Biochemist: The target is bacterial arsenate reductase: MNVTLWHNPGCGSSKNALDYLRDKGIEPTIYLYLKEKPDAAVLTQILTQLKAKPSDILRPKEKLGEDLGLYAEGVPEETILAAMAANAKLIQRPVAITDKGAVIARPKTKIDEIL

The starting nanobody, numbered sequentially along the chain, is: QVQLQESGGGLVQPGGSLRLSCAASGFTDNDYTSNWVRQAPEKGLEWVSAIDDYSGRTYYKDSVKGRFTVSRDNAKNTLYLQMNSLKPEDAAQYYCAKVREEDDGYTTYRGQGTQVTVSS

A model of the two together, with the target as the first chain:
Amino acid sequence: MNVTLWHNPGCGSSKNALDYLRDKGIEPTIYLYLKEKPDAAVLTQILTQLKAKPSDILRPKEKLGEDLGLYAEGVPEETILAAMAANAKLIQRPVAITDKGAVIARPKTKIDEIL
Amino acid sequence: QVQLQESGGGLVQPGGSLRLSCAASGFTDNDYTSNWVRQAPEKGLEWVSAIDDYSGRTYYKDSVKGRFTVSRDNAKNTLYLQMNSLKPEDAAQYYCAKVREEDDGYTTYRGQGTQVTVSS
Repeated sequence: MNVTLWHNPGCGSSKNALDYLRDKGIEPTIYLYLKEKPDAAVLTQILTQLKAKPSDILRPKEKLGEDLGLYAEGVPEETILAAMAANAKLIQRPVAITDKGAVIARPKTKIDEIL
Repeated sequence: QVQLQESGGGLVQPGGSLRLSCAASGFTDNDYTSNWVRQAPEKGLEWVSAIDDYSGRTYYKDSVKGRFTVSRDNAKNTLYLQMNSLKPEDAAQYYCAKVREEDDGYTTYRGQGTQVTVSS
């Protein structure tokens, strides 16, 4: 089973998802999205797999999102997409991806939907 | 000690141009993303544009694409926002913000801002 994990080693939920996969005997391909800095095309592709819009994968109510004005009413989805491409820290994690689809692994057991 | 200082604001007629600068001092590496955000009176902050300090890649909200250009001068450690075809809705206090990833979060630095007024 091939799993890709959008991973932040400094994030507890992301580490929990990695451990969950390893407990199942699955070693995922790690995508360090904070270093890779996915562009708008990559984000659009993952949003299609997630069946989600940009605001669905924007980290909710974070100081950074507030500092950049991304939680205000009426912010267009394409503005959120561009801001996430510019500031990868805004992207919700972890994301797990298989040939069956993608999920935000919050909780980690959501990964079961795509295994 | 790091500091950001915005300048270049002023009064301009609709359709006019301004170039904003953000002078950075004390920043010794290029692992930040430099953002322009703005705030009109009695409104919240609005993200406008960004440039990746390392790669030079630029990002814009749709309403400013083709009118605004973000850039950097590495030798001067200065961020710029060239604003053309200004509209009344562009009037705001403009801030530059530098954002850096940390192990458990982020560090954000922001200047005091510079005022852009658009009136006939």

Structural biologist: Every structure and outcome here is computed, not measured.

Biochemist: I'm planning to introduce A50W+Y59W into the binder. What happens to binding?

Structural biologist: Predicted binding drops sharply. In CDR2, A50 grazes the target's A86, while Y59 rests against its helical A85 and A86. Two tryptophans may be too bulky there, but the variant cannot be placed reliably, so its contacts are unknown. The starting design remains the current lead.

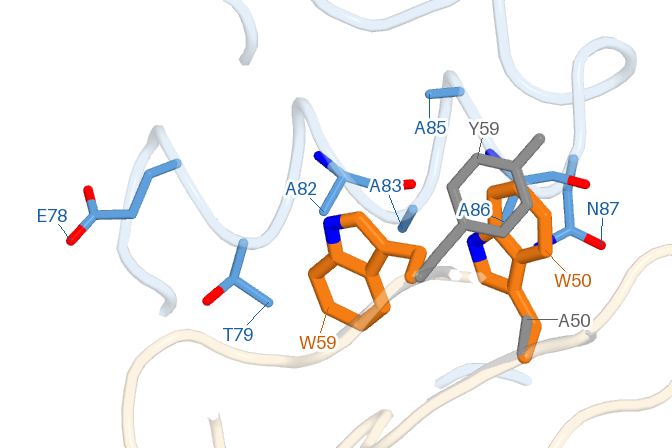
A50W+Y59W laid onto the earlier pose, with old side chains gray, new ones orange and target residues, including A85 and A86, blue. These views use one predicted model apiece and draw its polar contacts as dashes; the text counts only contacts that most of the models share.

Biochemist: What would you expect N35T+E101F to do to binding, if anything?

Structural biologist: Probably weaken it greatly. N35 in CDR1 touches target L68 and hydrogen-bonds to target N87, while E101 in CDR3 lies against target L34 and K89. No trustworthy pose emerges after the edits, and either could be responsible.

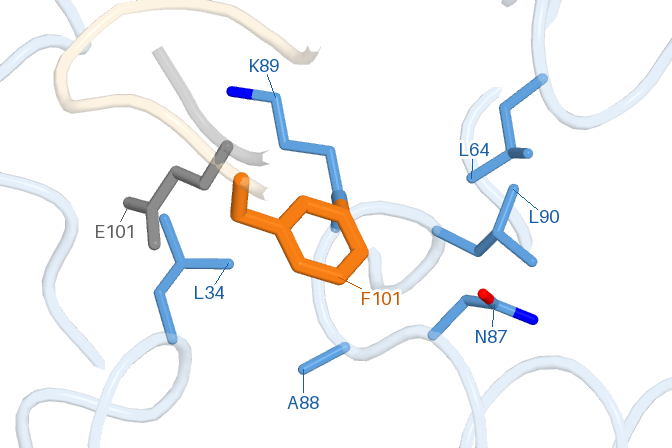
E101F with target L34, N87, A88 and K89.

Biochemist: How does E102S+D104Y bind compared with the current lead?

Structural biologist: More tightly, by prediction, so it becomes the current lead. In CDR3, E102 only brushes target K89, whereas S102 makes a backbone hydrogen bond to it, and binder G105 gains one too. D104 grazes target G10, and Y104 has no steady partner. The loop may sit better against K89, though neither edit is isolated.

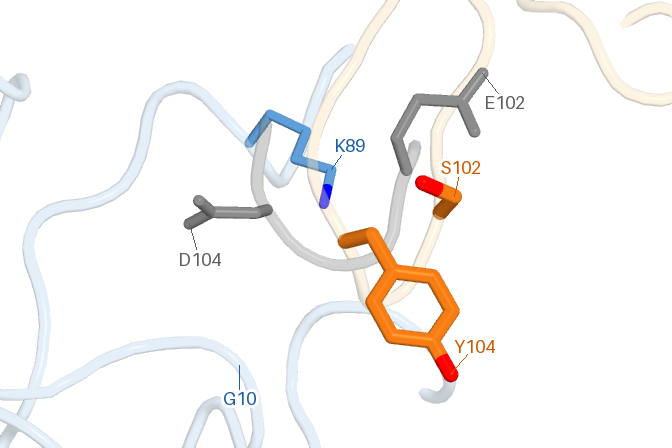
E102S+D104Y with target G10 and K89.

Biochemist: I need a binder at least as good as the current lead. Does Y59K clear that bar?

Structural biologist: No, it is predicted to fall far short. Replacing the ring that covers target A85 and A86 leaves no dependable pose. Those alanines probably suit a flat aromatic face better than a flexible, charged chain.

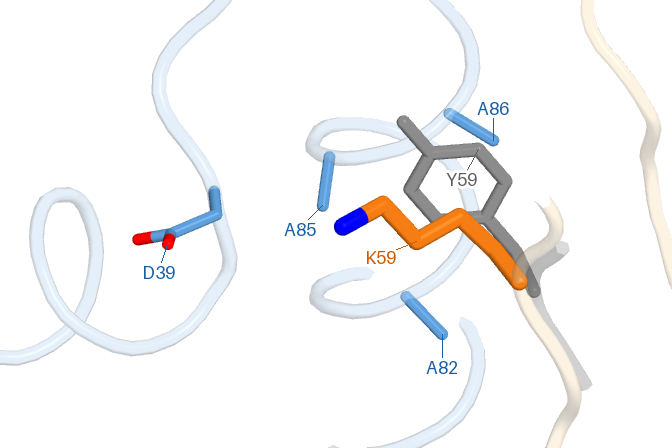
Y59K with target D39, A82, A85 and A86.

Biochemist: Does A50S+Y59G give better affinity than the current lead has?

Structural biologist: No, much poorer predicted affinity. Both original residues meet target A86, and the variant's placement is uncertain. Glycine removes the side chain covering that helix, a plausible cause, although the serine may contribute.

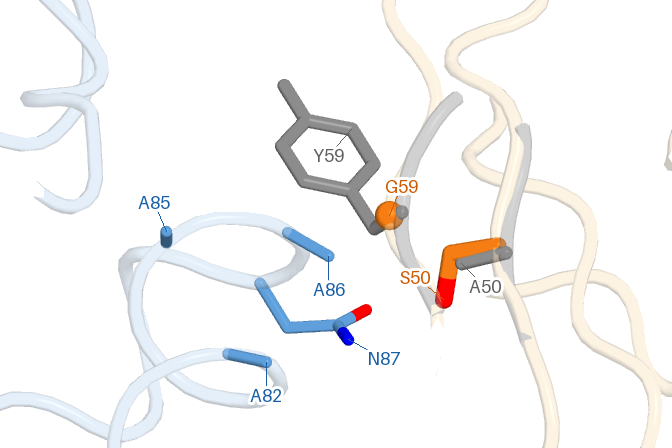
A50S+Y59G with target A82, A85, A86 and N87.

Biochemist: Can I order R100K+T108Y without worrying about losing binding?

Structural biologist: Yes, binding is expected to improve, and both CDR3 edits join the current lead. Neither arginine nor lysine at 100 steadily contacts the target. Tyrosine at 108 leans on target D67, as threonine does, perhaps covering it more fully. Binder G105 loses its bond to target K89, so the contacts don't clearly explain the gain.

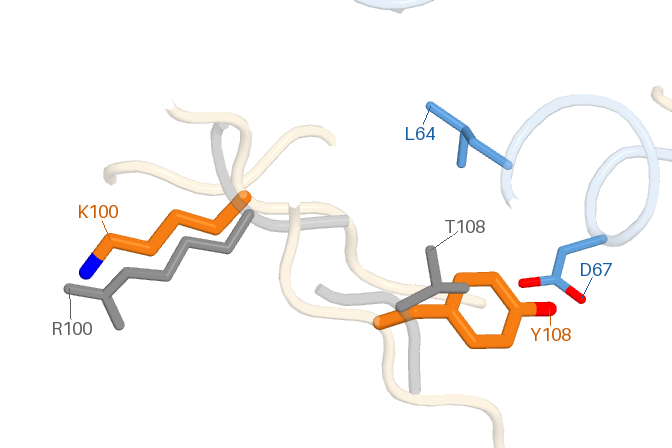
R100K+T108Y with target L64 and D67.

Biochemist: Suppose I introduce T33V. What happens to binding?

Structural biologist: Predicted binding stays about level, so the current lead keeps T33. This CDR1 threonine hydrogen-bonds to the backbone of target A86, while the similarly sized valine only skims A86 and N87. That bond seems dispensable.

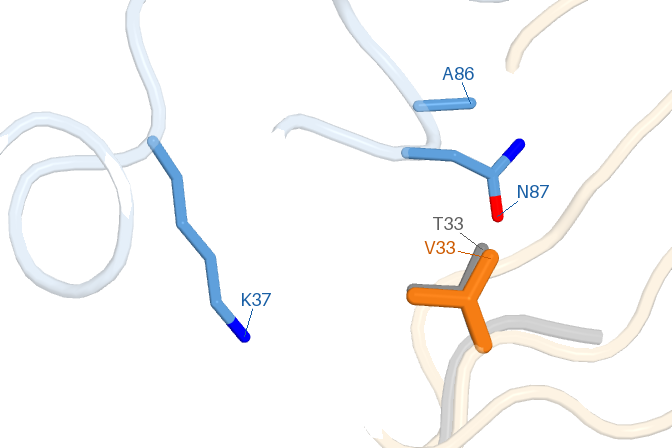
T33V with target K37, A86 and N87.

Biochemist: What would you expect from E101L+Y108L?

Structural biologist: Much weaker predicted binding. In the current lead, E101 nestles against target N87, A88 and K89, hydrogen-bonding to the backbone of the last two. Leucine's side chain cannot make those bonds and touches only K89. L108 still meets target D67, so I suspect position 101, without proof from this pair.

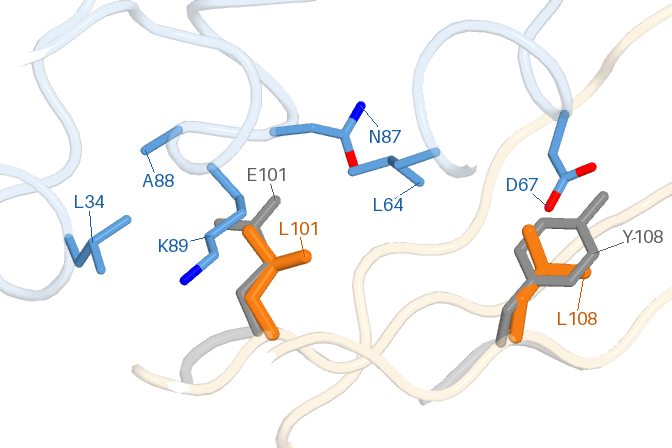
E101L+Y108L with target D67, N87, A88 and K89.

Biochemist: Describe how S102N+Y104E binds compared with the current lead.

Structural biologist: It is modelled to bind more weakly. S102's backbone bond to target K89 gives way to a glancing contact. Y104 rests on target G10 in the current lead, but glutamate finds no lasting partner. Either loss could matter.

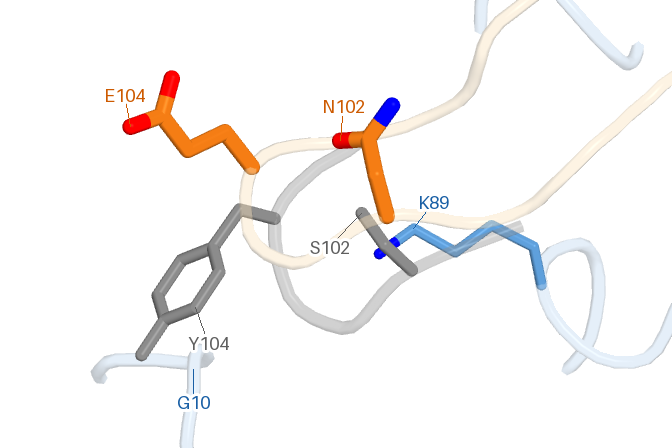
S102N+Y104E with target G10 and K89.

Biochemist: Does D103Y at least match the current lead?

Structural biologist: Yes, it is predicted to surpass it, and becomes the current lead. This CDR3 position keeps its backbone bond to target K89, adds one to target N8, and now lies against target P9 and L34. Those nonpolar side chains probably suit a ring better than a carboxylate.

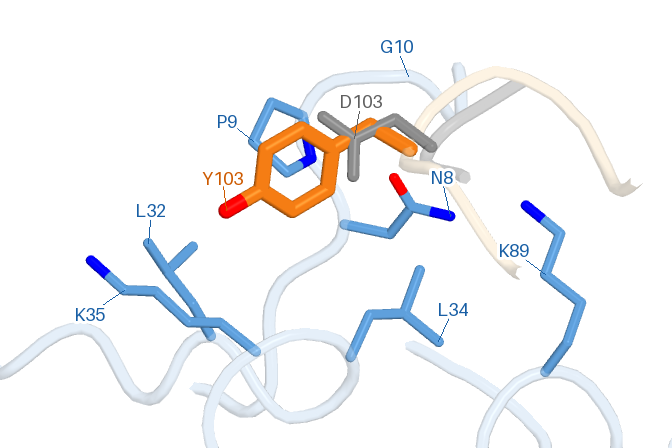
D103Y with target N8, P9, L34 and K89.

Biochemist: Does T107D give better affinity?

Structural biologist: No, computed affinity is about equal, and the edit is not kept. Neither residue at this CDR3 position holds a target contact, which may explain the tolerance.

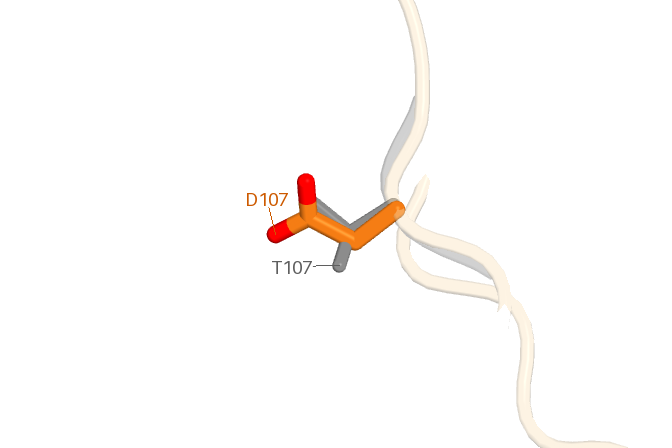
T107D, with no target residue close enough to draw.

Biochemist: Can I order E101I without losing binding?

Structural biologist: No, expect a large drop. Isoleucine touches target L34, A88 and K89 but lacks glutamate's hydrogen bonds to the A88 and K89 backbone. Binder Y103 also loses its bond to target K89. This single edit suggests that nonpolar contact cannot replace that polar anchoring.

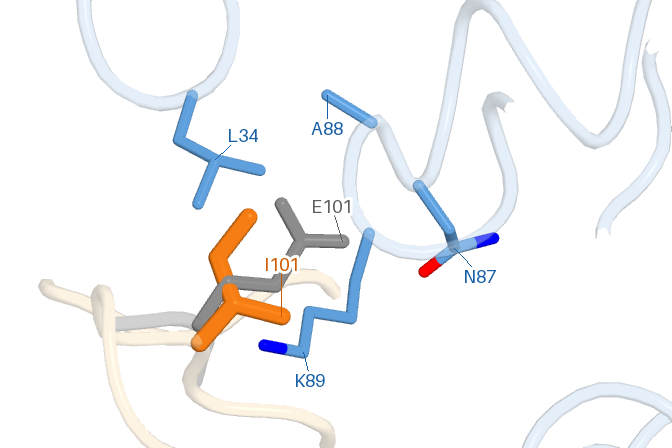
E101I with target L34, N87, A88 and K89.

Biochemist: What happens to binding if I introduce T33M+Y108N?

Structural biologist: It decreases in the prediction. M33 still touches target A86, without threonine's hydrogen bond. N108 swaps ring contact with target D67 for a hydrogen bond, and binder Y103 loses its bond to target K89. Since T33V is tolerated, the missing bond at 33 is unlikely to be the whole cause.

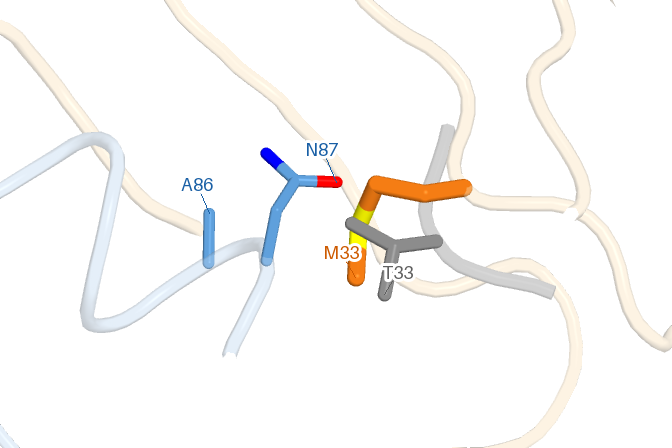
T33M with target A86 and N87.

Biochemist: What should G105N+Y108K do to binding, if anything?

Structural biologist: I expect it to weaken. Position 105 brushes target K89 either way. K108 adds a salt bridge to target D67, and binder Y106 gains a hydrogen bond there. However, binder Y103 loses its bonds to target N8 and K89, and binder T33 its snug fit against target A86. Those losses may outweigh the gains.

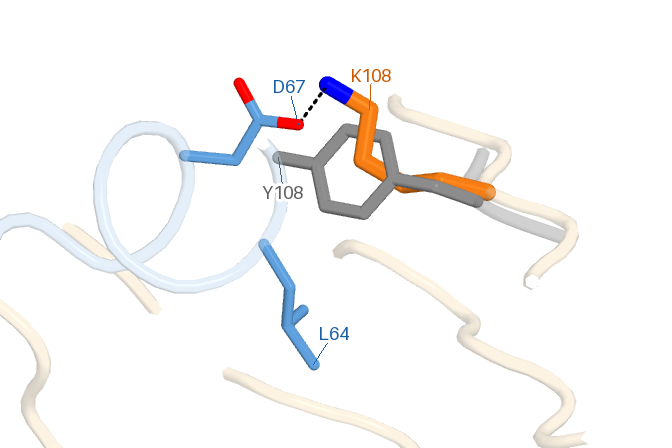
Y108K with target L64 and D67.

Biochemist: How does T33I+Y59V compare with the current lead?

Structural biologist: It is predicted to bind far more weakly. I33 loses threonine's hydrogen bond and only skims target K37, A86 and N87. V59 meets target A82 and A86 but leaves A85. Binder R57 gains a bond to that alanine's backbone, while framework W47 loses target T79. Valine may cover the helix poorly, though isoleucine could share the blame.

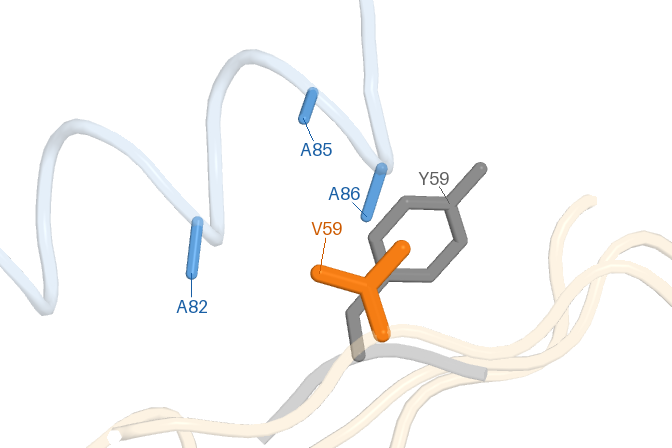
Y59V with target A82, A85 and A86.

Biochemist: Is N35S+R57P at least as good as the current lead?

Structural biologist: No, the prediction puts it far below. N35 hydrogen-bonds to target N87, and R57 in CDR2 forms a salt bridge with target D39. The variant has no reliable pose. Serine may be too short, while proline removes the charge and could distort the loop.

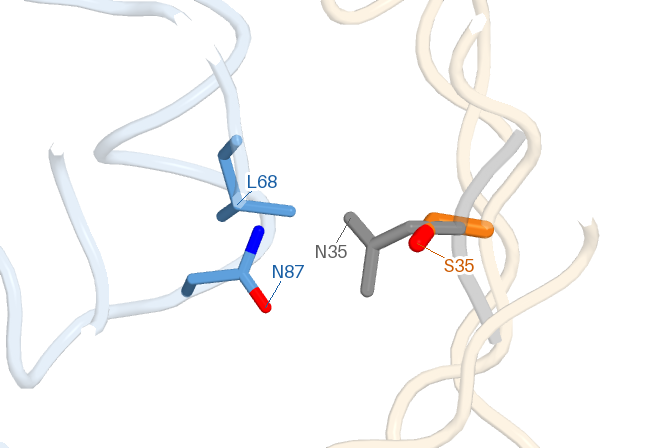
N35S laid onto the earlier pose, with target L68 and N87.

Biochemist: Does Y54D+Y106F offer better affinity?

Structural biologist: No, about equal predicted affinity, so the current lead stands. Position 54 in CDR2 has no steady contact either way. F106 in CDR3 stays against target K63 and L64 but loses tyrosine's bond to the L64 backbone, while binder T33 gains one to target K37. The ring seems to matter more than its hydroxyl.

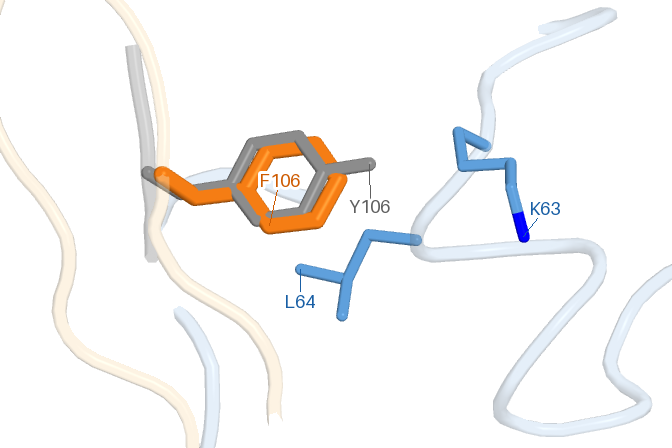
Y106F with target K63 and L64.

Biochemist: Can I order Y59L+Y108R without worrying about binding?

Structural biologist: No, predicted binding falls steeply. L59 keeps target A85 and A86 and adds A82, and R108 gains a salt bridge with target D67. Binder R57 and Y106 add hydrogen bonds, but Y103 loses its bond to target N8, and T33 its close fit on target A86. The contacts don't readily explain so large a fall.

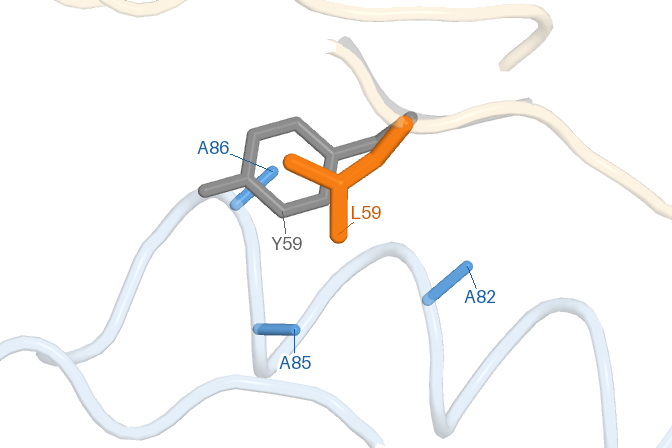
Y59L with target A82, A85 and A86.

Biochemist: Which design ranks best overall?

Structural biologist: The one carrying R100K+E102S+D103Y+D104Y+T108Y, predicted to bind far better than the start: QVQLQESGGGLVQPGGSLRLSCAASGFTDNDYTSNWVRQAPEKGLEWVSAIDDYSGRTYYKDSVKGRFTVSRDNAKNTLYLQMNSLKPEDAAQYYCAKVKESYYGYTYYRGQGTQVTVSS

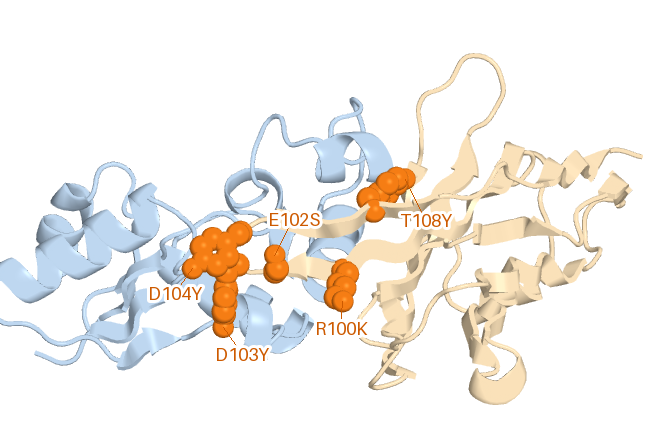
The final complex, with the target pale blue, the binder pale orange and side chains that differ from the start as orange spheres.

Biochemist: What does this target want from a binder?

Structural biologist: The predictions favor tyrosine at 59 over the target's helical alanines, glutamate at 101 bonding to the backbone of target A88 and K89, and tyrosine at 103 against target P9 and L34. Single edits support each. Paired edits favor S102 with Y104, and K100 with Y108, and allow either tyrosine or phenylalanine at 106.

I would also keep the binder's polar N35 and positive R57, though neither is changed alone. Its framework V37, L45 and W47 around target D67 and L68, and its D52 salt bridge to target K37, belong to the modelled interface but are never varied.

The predictions argue against replacing Y59, putting hydrophobic residues at 101, or gaining polar contacts with target D67 at the cost of the binder's Y103 backbone bonds.